User: The target is a T9SS type A sorting domain-containing protein from the Bacteroidota/Chlorobiota group.

Target sequence: MHSPTSAKREAPWTAPEVAEVVVAPNPTNGKTIIRCTAVAVPEAVVDIVDLQGNIVATQRGVTTADKTLEVEFNASDVAAGTYHYRVSADRKQLATGSFTVIK

Starting antibody Fv: VH: EVKLVESGGGLVQPGGSLTLSCATSGFTFKKYLTYWVRQTPEKRLEWVAYIARNGNETYYSDAVKGRFTISRDNAKNTLFLQMSRLKSEDTAVYYCARYQSGALAYWGQGTSVTVSS VL: DVVMTQTPLSLPVSLGDQASISCRSSQSLLDFLGINSLHWYLQKPGQSPKLLIYKVSNRASGVPDRFSGSGSGTDFTLKISRVEAEDLGVYFCSQILMPPYVTFGGGTKLEIK

A model of the two together, with the target as the first chain:
Amino acid sequence: MHSPTSAKREAPWTAPEVAEVVVAPNPTNGKTIIRCTAVAVPEAVVDIVDLQGNIVATQRGVTTADKTLEVEFNASDVAAGTYHYRVSADRKQLATGSFTVIK
Amino acid sequence: EVKLVESGGGLVQPGGSLTLSCATSGFTFKKYLTYWVRQTPEKRLEWVAYIARNGNETYYSDAVKGRFTISRDNAKNTLFLQMSRLKSEDTAVYYCARYQSGALAYWGQGTSVTVSS
Amino acid sequence: DVVMTQTPLSLPVSLGDQASISCRSSQSLLDFLGINSLHWYLQKPGQSPKLLIYKVSNRASGVPDRFSGSGSGTDFTLKISRVEAEDLGVYFCSQILMPPYVTFGGGTKLEIK
């Protein structure tokens, strides 16, 4: 009464592996939290990158049962300006964004 | 006068171990993530290992994962590569390199490792 | 892995010639900041590689303006407007689209005819 499925088919698009990222406080003069929600992976790495492409911090985060991943960044040792975060897992970029460091 | 100086290379038998060092000067070492990169006898360049500037995250190429350990001593401005269970395909010149502005901007002169029976 | 393919493998020139080296990547090198993560190195005989050009077209400190880089996405070119003896050696392109992963081209040997 049914046909077997035999064809290999790539799904066209899947939902984002991280639905939302919030950086607070933003702007920051010290500690800030990068909070990811609806996280579909068990862990991820957050890189903090300046406008020249230097990685000023790398933090690994573990996803909690409520699908939240948080990492802390301490801006005390970096210059004021715009910084970018990149969330990645398994060679794949999951999310990006920016925040501001003030002094 | 950014300087990176590798040492500790030599001739070793297969299955042996060796620890490489990279002494740095002329810059604030702890502010920079760093790599080990090797150049094979065929002159091909391959990344080996990466360490974040505070040492909290390390990564390895598939060729060396489980056999090599990258580490750093920021107080002594020194980068290390512990190599174990060495194979003939690990024969190469090993460089330490400073990552800056998206590129490997500064390289040492290299230290030669030969794995031969 | 991002595969980097350089052509030619060997480039014989006379001093004063223009030289052009191609580098192609198996995927786009445009990163999340809108910057192409493509870099060029020169390894002179008996020396370690030295950064020549970073982010496609930016000359490293001390690099003469006869060196220029261009390209985007997957297709990149290094040009030397007037080759000098000090330019001889092996040229490598490299990508670091997503650290820690780095791949290099196979090299182009610039040598005298």
């Amino acid at each position: 009464m049914h046909s077997p499925t035999s064809a290999k088919r790539e799904a066209p698009w899947t939902a984002p592996e991280v639905a939302e990222v919030v950086v607070a406080p933003n702007p920051t003069n010290g500690k800030t939290i990068i909070r990811c929600t609806a996280v579909a992976v068990p862990e991820a790495v957050v890189d903090i990158v300046d406008l020249q492409g230097n990685i000023v911090a790398t933090q690994r985060g573990v996803t909690t049962a409520d699908k939240t991943l948080e990492v802390e960044f301490n801006a005390s040792d970096v210059a004021a300006g715009t910084y970018h975060y990149r969330v990645s897992a398994d060679r794949k970029q999951l999310a990006t964004g920016s925040f501001t460091v003030i002094k | 006068e950014v300087k990176l100086v590798e040492s500790g290379g030599g001739l070793v038998q297969p299955g042996g171990s060796l620890t490489l060092s990279c002494a740095t000067s002329g810059f604030t070492f702890k502010k920079y993530l760093t790599y080990w990169v090797r150049q094979t006898p065929e002159k091909r360049l391959e990344w080996v290992a990466y360490i974040a500037r505070n040492g909290n995250e390390t990564y390895y190429s598939d060729a060396v994962k489980g056999r090599f350990t990258i580490s750093r001593d920021n107080a002594k401005n020194t980068l290390f590569l512990q190599m174990s269970r060495l194979k003939s395909e690990d024969t190469a010149v090993y460089y330490c390199a400073r990552y800056q502005s998206g590129a490997l901007a500064y390289w040492g002169q290299g230290t030669s490792v030969t794995v031969s029976s | 892995d991002v595969v980097m393919t350089q052509t030619p493998l060997s480039l014989p020139v006379s001093l004063g010639d223009q030289a052009s080296i191609s580098c192609r990547s198996s995927q786009s090198l445009l990163d999340f900041l809108g910057i192409n993560s493509l870099h060029w190195y020169l390894q002179k005989p008996g020396q370690s590689p030295k950064l020549l050009i970073y982010k496609v077209s930016n000359r490293a400190s001390g690099v003469p303006d006869r060196f220029s880089g261009s390209g985007s996405g997957t297709d990149f070119t290094l040009k030397i407007s007037r080759v000098e003896a000090e330019d001889l050696g092996v040229y490598f392109c490299s990508q670091i689209l997503m650290p820690p992963y780095v791949t290099f081209g196979g090299g182009t040997k610039l040598e005298i005819k």

Reply: The structures and outcomes that follow are a model's predictions, unverified by measurement.

User: Numbering each chain sequentially, with H: and L: for the antibody and no prefix for the target, I begin with F to L at position L:32 and P to A at position L:99. L:F32, in CDR-L1, rests on V49, H84, R86 and T96; L:P99, in CDR-L3, rests on I55. What outcome would you anticipate?

Reply: A large decline in predicted binding, so the starting design remains the reference. L:A99 still meets I55, but L:L32 reaches only Q93 and T96, and the heavy chain's contacts shift. Losing the broad ring probably matters, though the two replacements cannot be separated here.

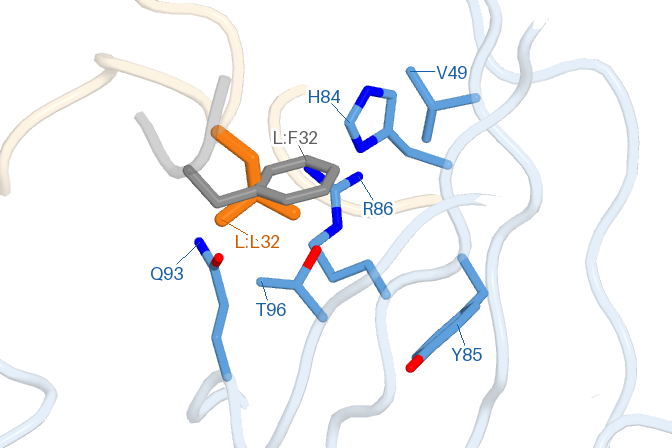
F to L at position L:32 near target V49, H84, R86 and T96, with old side chains gray, new ones orange and target residues blue in all close-ups. Throughout, dashed lines are the polar contacts of just the one model drawn; a bond that most other predictions lack is treated as absent in the text.

User: H:L33, in CDR-H1, lies against I55. Would L to V at position H:33 hurt the binder's grip?

Reply: No, predicted binding improves greatly, and this candidate becomes the reference. H:V33 touches the same I55, so the contacts alone don't explain the gain. Perhaps the shorter hydrophobic side chain fits with less crowding.

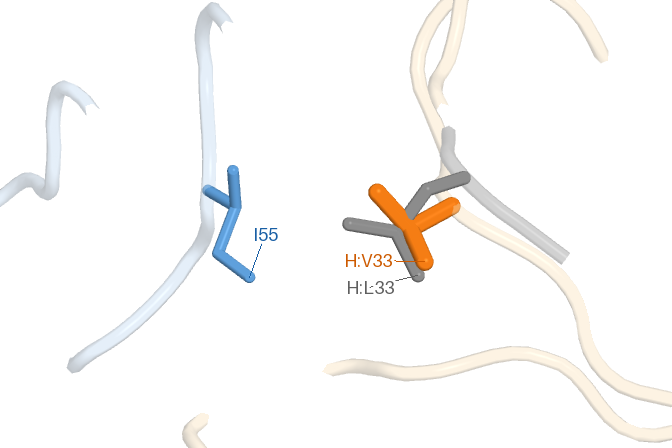
L to V at position H:33, beside target I55.

User: Up, down or flat: binding after V to R at position H:33, replacing that valine on I55?

Reply: Down, sharply, in the prediction. The model finds no convincing way to place this candidate. A long, charged side chain probably suits a tight hydrophobic contact poorly.

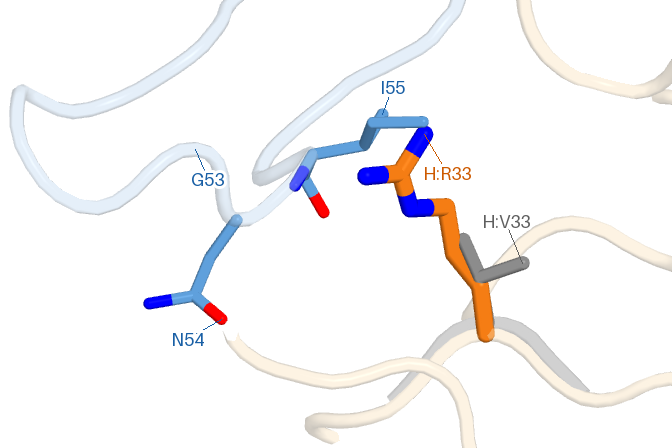
V to R at position H:33, overlaid on the reference's pose near target G53, N54 and I55.

User: H:E57, in CDR-H2, lies against T58 and forms a salt bridge with R60, while L:P99 touches I55. Would E to K at position H:57 plus P to E at position L:99 outcompete the reference?

Reply: No, it is predicted to lose badly, and its placement is uncertain. Lysine would face the like charge of R60, and glutamate would put a charge against hydrophobic I55. Either could be responsible.

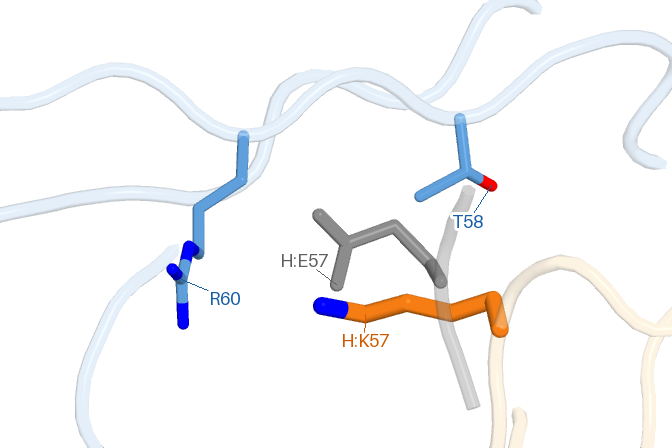
E to K at position H:57, with target T58 and R60.

User: What would you anticipate from V to L at position H:33 with M to L at position L:98? The valine touches I55, and L:M98, in CDR-L3, lies along R91, K92 and Q93.

Reply: A decline in predicted binding. H:L33 keeps I55, L:L98 meets R86, S88, R91 and K92, and H:D62 gains a salt bridge to R91. Undoing the earlier valine gain is the likely cost, leaving the effect of L:L98 unclear.

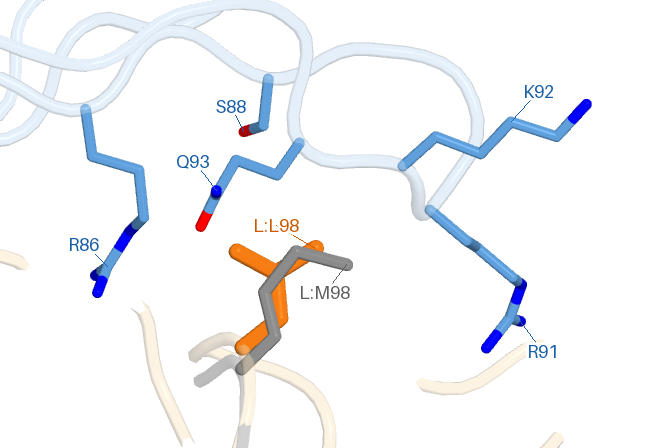
M to L at position L:98, among target R86, S88, R91, K92 and Q93.

User: Would M to D at position L:98 alone hurt the grip, given methionine's contacts with R91, K92 and Q93?

Reply: No, predicted binding holds steady, and the reference keeps its methionine. L:D98 trades those contacts for a salt bridge with R86. On this positively charged patch, the attraction may offset the lost packing.

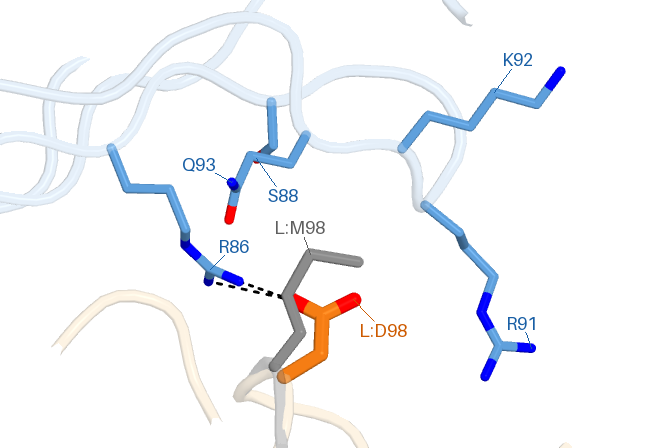
M to D at position L:98, with target R86, R91, K92 and Q93.

User: Up, down or flat after F to T at position L:32, where the ring covers V49, H84, R86 and T96?

Reply: Far down, the model predicts. L:T32 only grazes Q93 and T96. Threonine seems too small to span this strand surface, and as a lone replacement it shows how much depends on the phenylalanine.

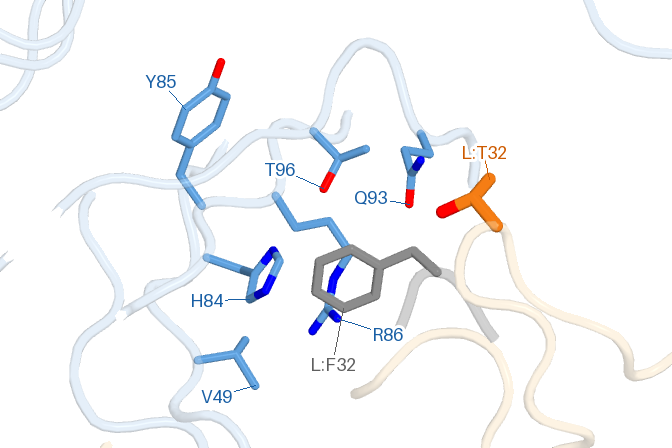
F to T at position L:32, near target V49, H84, R86, Q93 and T96.

User: Its neighbor L:L33 touches H84. Would L to M at position L:33 outcompete the reference?

Reply: Plausibly not; they are predicted to be evenly matched, so leucine stays. L:M33 reaches V49 and L51 as well as H84. One flexible or branched hydrophobic side chain seems about as good as the other, despite methionine's wider reach.

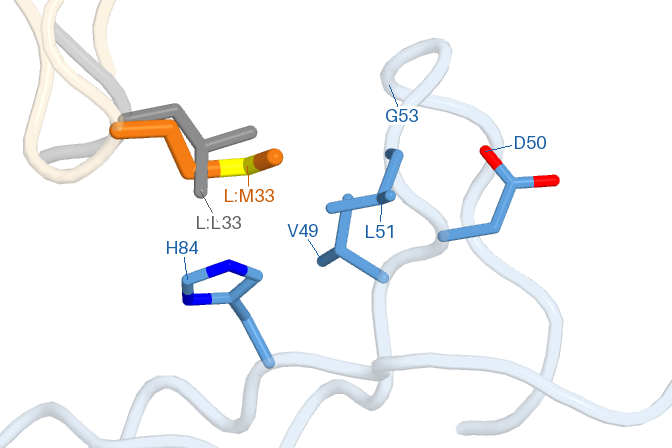
L to M at position L:33, with target V49, L51 and H84.

User: What would you anticipate from F to H at position L:32, putting a different ring where phenylalanine meets V49, H84, R86 and T96?

Reply: A steep decline in predicted binding. L:H32 hydrogen-bonds to Q93 and sits against Q93 and T96, leaving V49, H84 and R86. A smaller, polar ring apparently cannot substitute for a broad hydrophobic one.

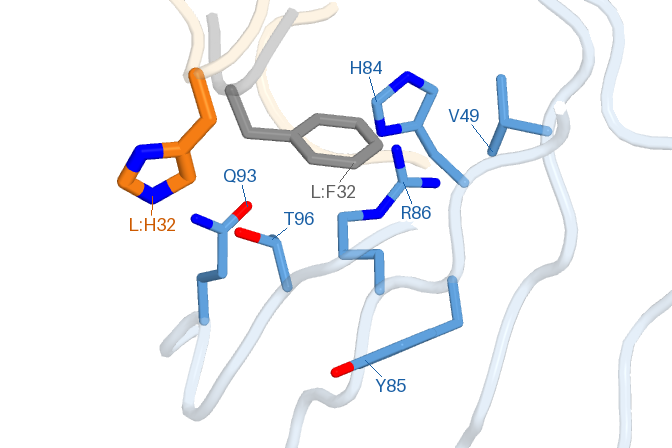
F to H at position L:32, near target V49, H84, R86, Q93 and T96.

User: Would F to L at position L:32 with Y to R at position L:101 hurt the grip? The phenylalanine covers that same patch, and L:Y101, in CDR-L3, leans on R91.

Reply: Yes, predicted binding weakens greatly. L:L32 moves to Q93, A95 and T96, with a backbone hydrogen bond to Q93. L:R101 still touches R91 but brings like charges together. Both replacements may contribute, and new heavy-chain hydrogen bonds fail to compensate.

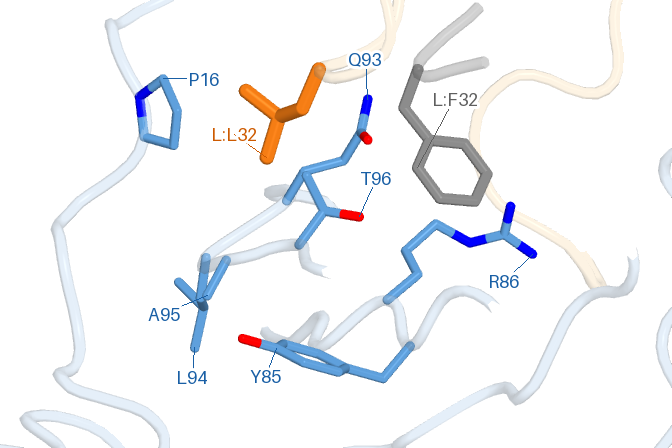
F to L at position L:32, with target R86, Q93, A95 and T96.

User: H:A52, in CDR-H2, just brushes T58, and H:G102, in CDR-H3, hardly reaches Q52 and G53. Up, down or flat after A to T at position H:52 and G to Q at position H:102?

Reply: Up in the prediction, making this candidate the reference. H:T52 settles against T58, H:Q102 against G53, and H:Y99 gains a hydrogen bond to the G53 backbone. The larger side chains probably fill spare room, though neither can be credited alone.

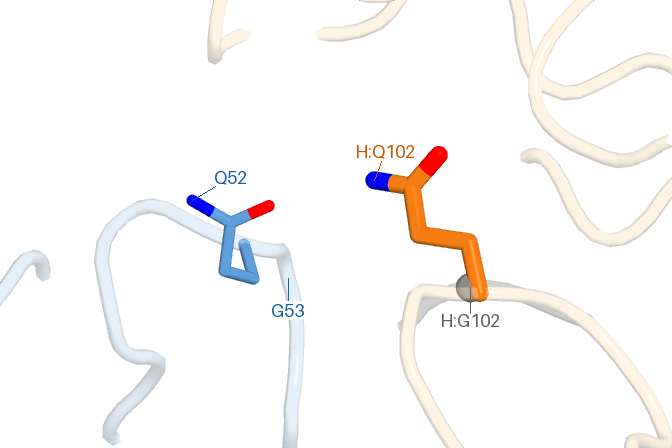
G to Q at position H:102, beside target Q52 and G53.

User: L:K55, in CDR-L2, hydrogen-bonds to both the backbone and side chain of Q52. Would K to T at position L:55 outcompete the reference?

Reply: Plausibly not; predicted binding is about equal, and lysine stays. L:T55 makes no lasting contact with the target. The lost bonds may be worth little because water can satisfy the same groups.

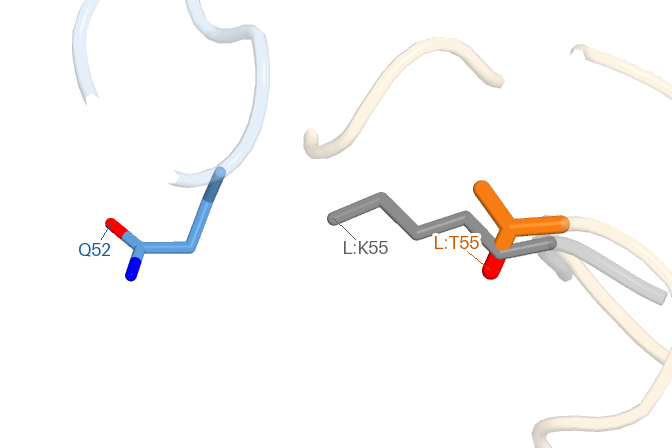
K to T at position L:55, beside target Q52.

User: In CDR-L3, L:L97 skims R86 and L:Y101 leans on R91. What would you anticipate from L to G at position L:97 with Y to K at position L:101?

Reply: A large predicted decline. L:G97 has no stable contact, and L:K101 puts positive charge near R91. H:V33 also loses I55, L:F32 loses V49, and L:M98 shifts from R91 to I55. Repulsion, a loop loosened by glycine, or both could explain this wider disturbance.

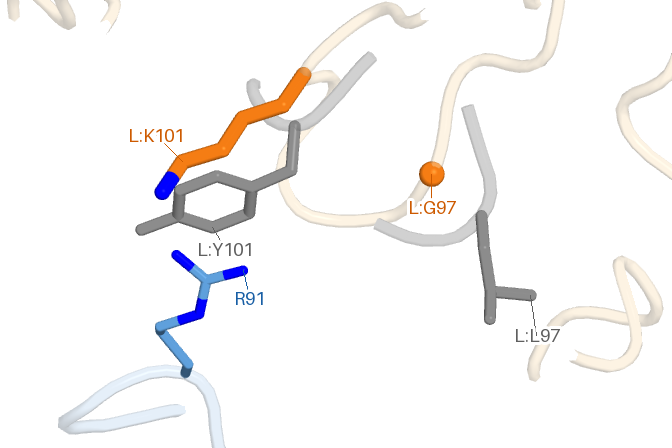
Y to K at position L:101 and L to G at position L:97, with target R91.

User: L:I35, in CDR-L1, makes only faint contact with L51 and Q52. Would I to E at position L:35 hurt the grip?

Reply: No, predicted binding holds steady, and the reference is unchanged. L:E35 keeps no regular target contact, and H:Y99 loses its hydrogen bond to G53. The position seems peripheral enough to tolerate a charge.

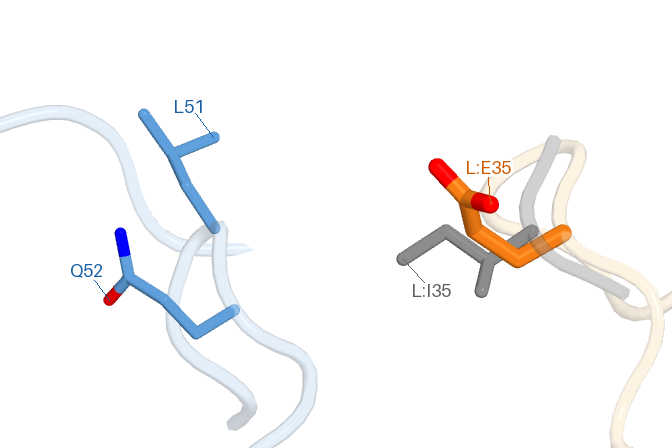
I to E at position L:35, near target L51 and Q52.

User: Up, down or flat after F to L at position L:32 with L to R at position L:33? In the reference both touch V49 and H84, and the phenylalanine also covers R86 and T96.

Reply: Down, by the prediction. L:L32 again moves to Q93, A95 and T96, while L:R33 touches and hydrogen-bonds to H84. Hydrogen bonds appear elsewhere, but H:Y99 and H:Q102 both let go of G53. Losing the ring is the likeliest cause, with arginine's own effect unresolved.

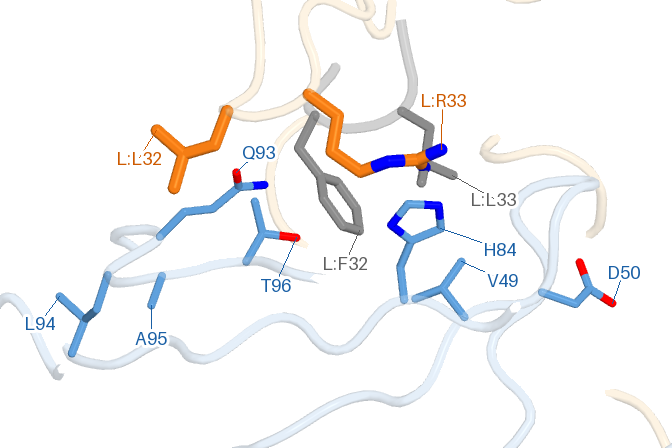
F to L at position L:32 and L to R at position L:33, near target V49, H84, Q93 and T96.

User: Which design is best overall, and what does this target want?

Reply: The best carries L to V at position H:33, A to T at position H:52 and G to Q at position H:102. It is predicted to bind far better than the start, with a confidently modelled interface.

Its sequence: VH: EVKLVESGGGLVQPGGSLTLSCATSGFTFKKYVTYWVRQTPEKRLEWVAYITRNGNETYYSDAVKGRFTISRDNAKNTLFLQMSRLKSEDTAVYYCARYQSQALAYWGQGTSVTVSS VL: DVVMTQTPLSLPVSLGDQASISCRSSQSLLDFLGINSLHWYLQKPGQSPKLLIYKVSNRASGVPDRFSGSGSGTDFTLKISRVEAEDLGVYFCSQILMPPYVTFGGGTKLEIK

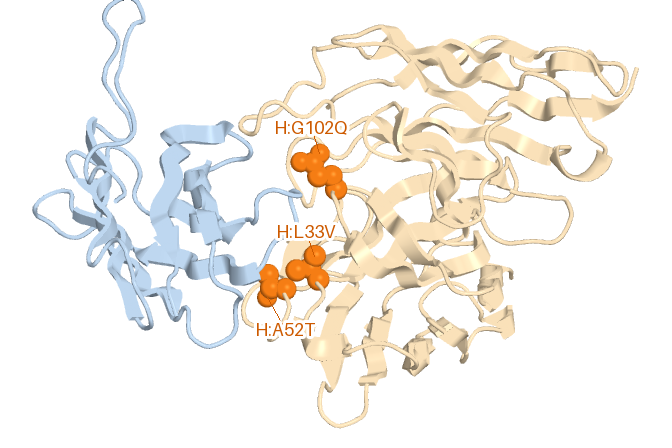
The whole final complex, with the target pale blue, the binder pale orange and side chains that differ from the start as orange spheres.

The predictions favor a broad hydrophobic ring at L:32, across V49, H84, R86 and T96; every candidate without that phenylalanine fares worse. Against I55 they favor a compact hydrophobic residue at H:33, valine over leucine or arginine. They also favor H:T52 and H:Q102 as a pair, filling in against T58 and G53, while H:R53, H:N56 and H:Y99 hydrogen-bond to the target's backbone.

H:E57 opposite R60, L:P99 on I55 and L:Y101 on R91 look worth keeping, although each is replaced only alongside another change. There is more freedom at L:33 (methionine), L:35 (glutamate), L:55 (threonine) and L:98 (aspartate), with no predicted gain. The predictions argue for avoiding charge against I55, positive side chains facing R60 or R91, and trading the L:32 ring for extra hydrogen bonds.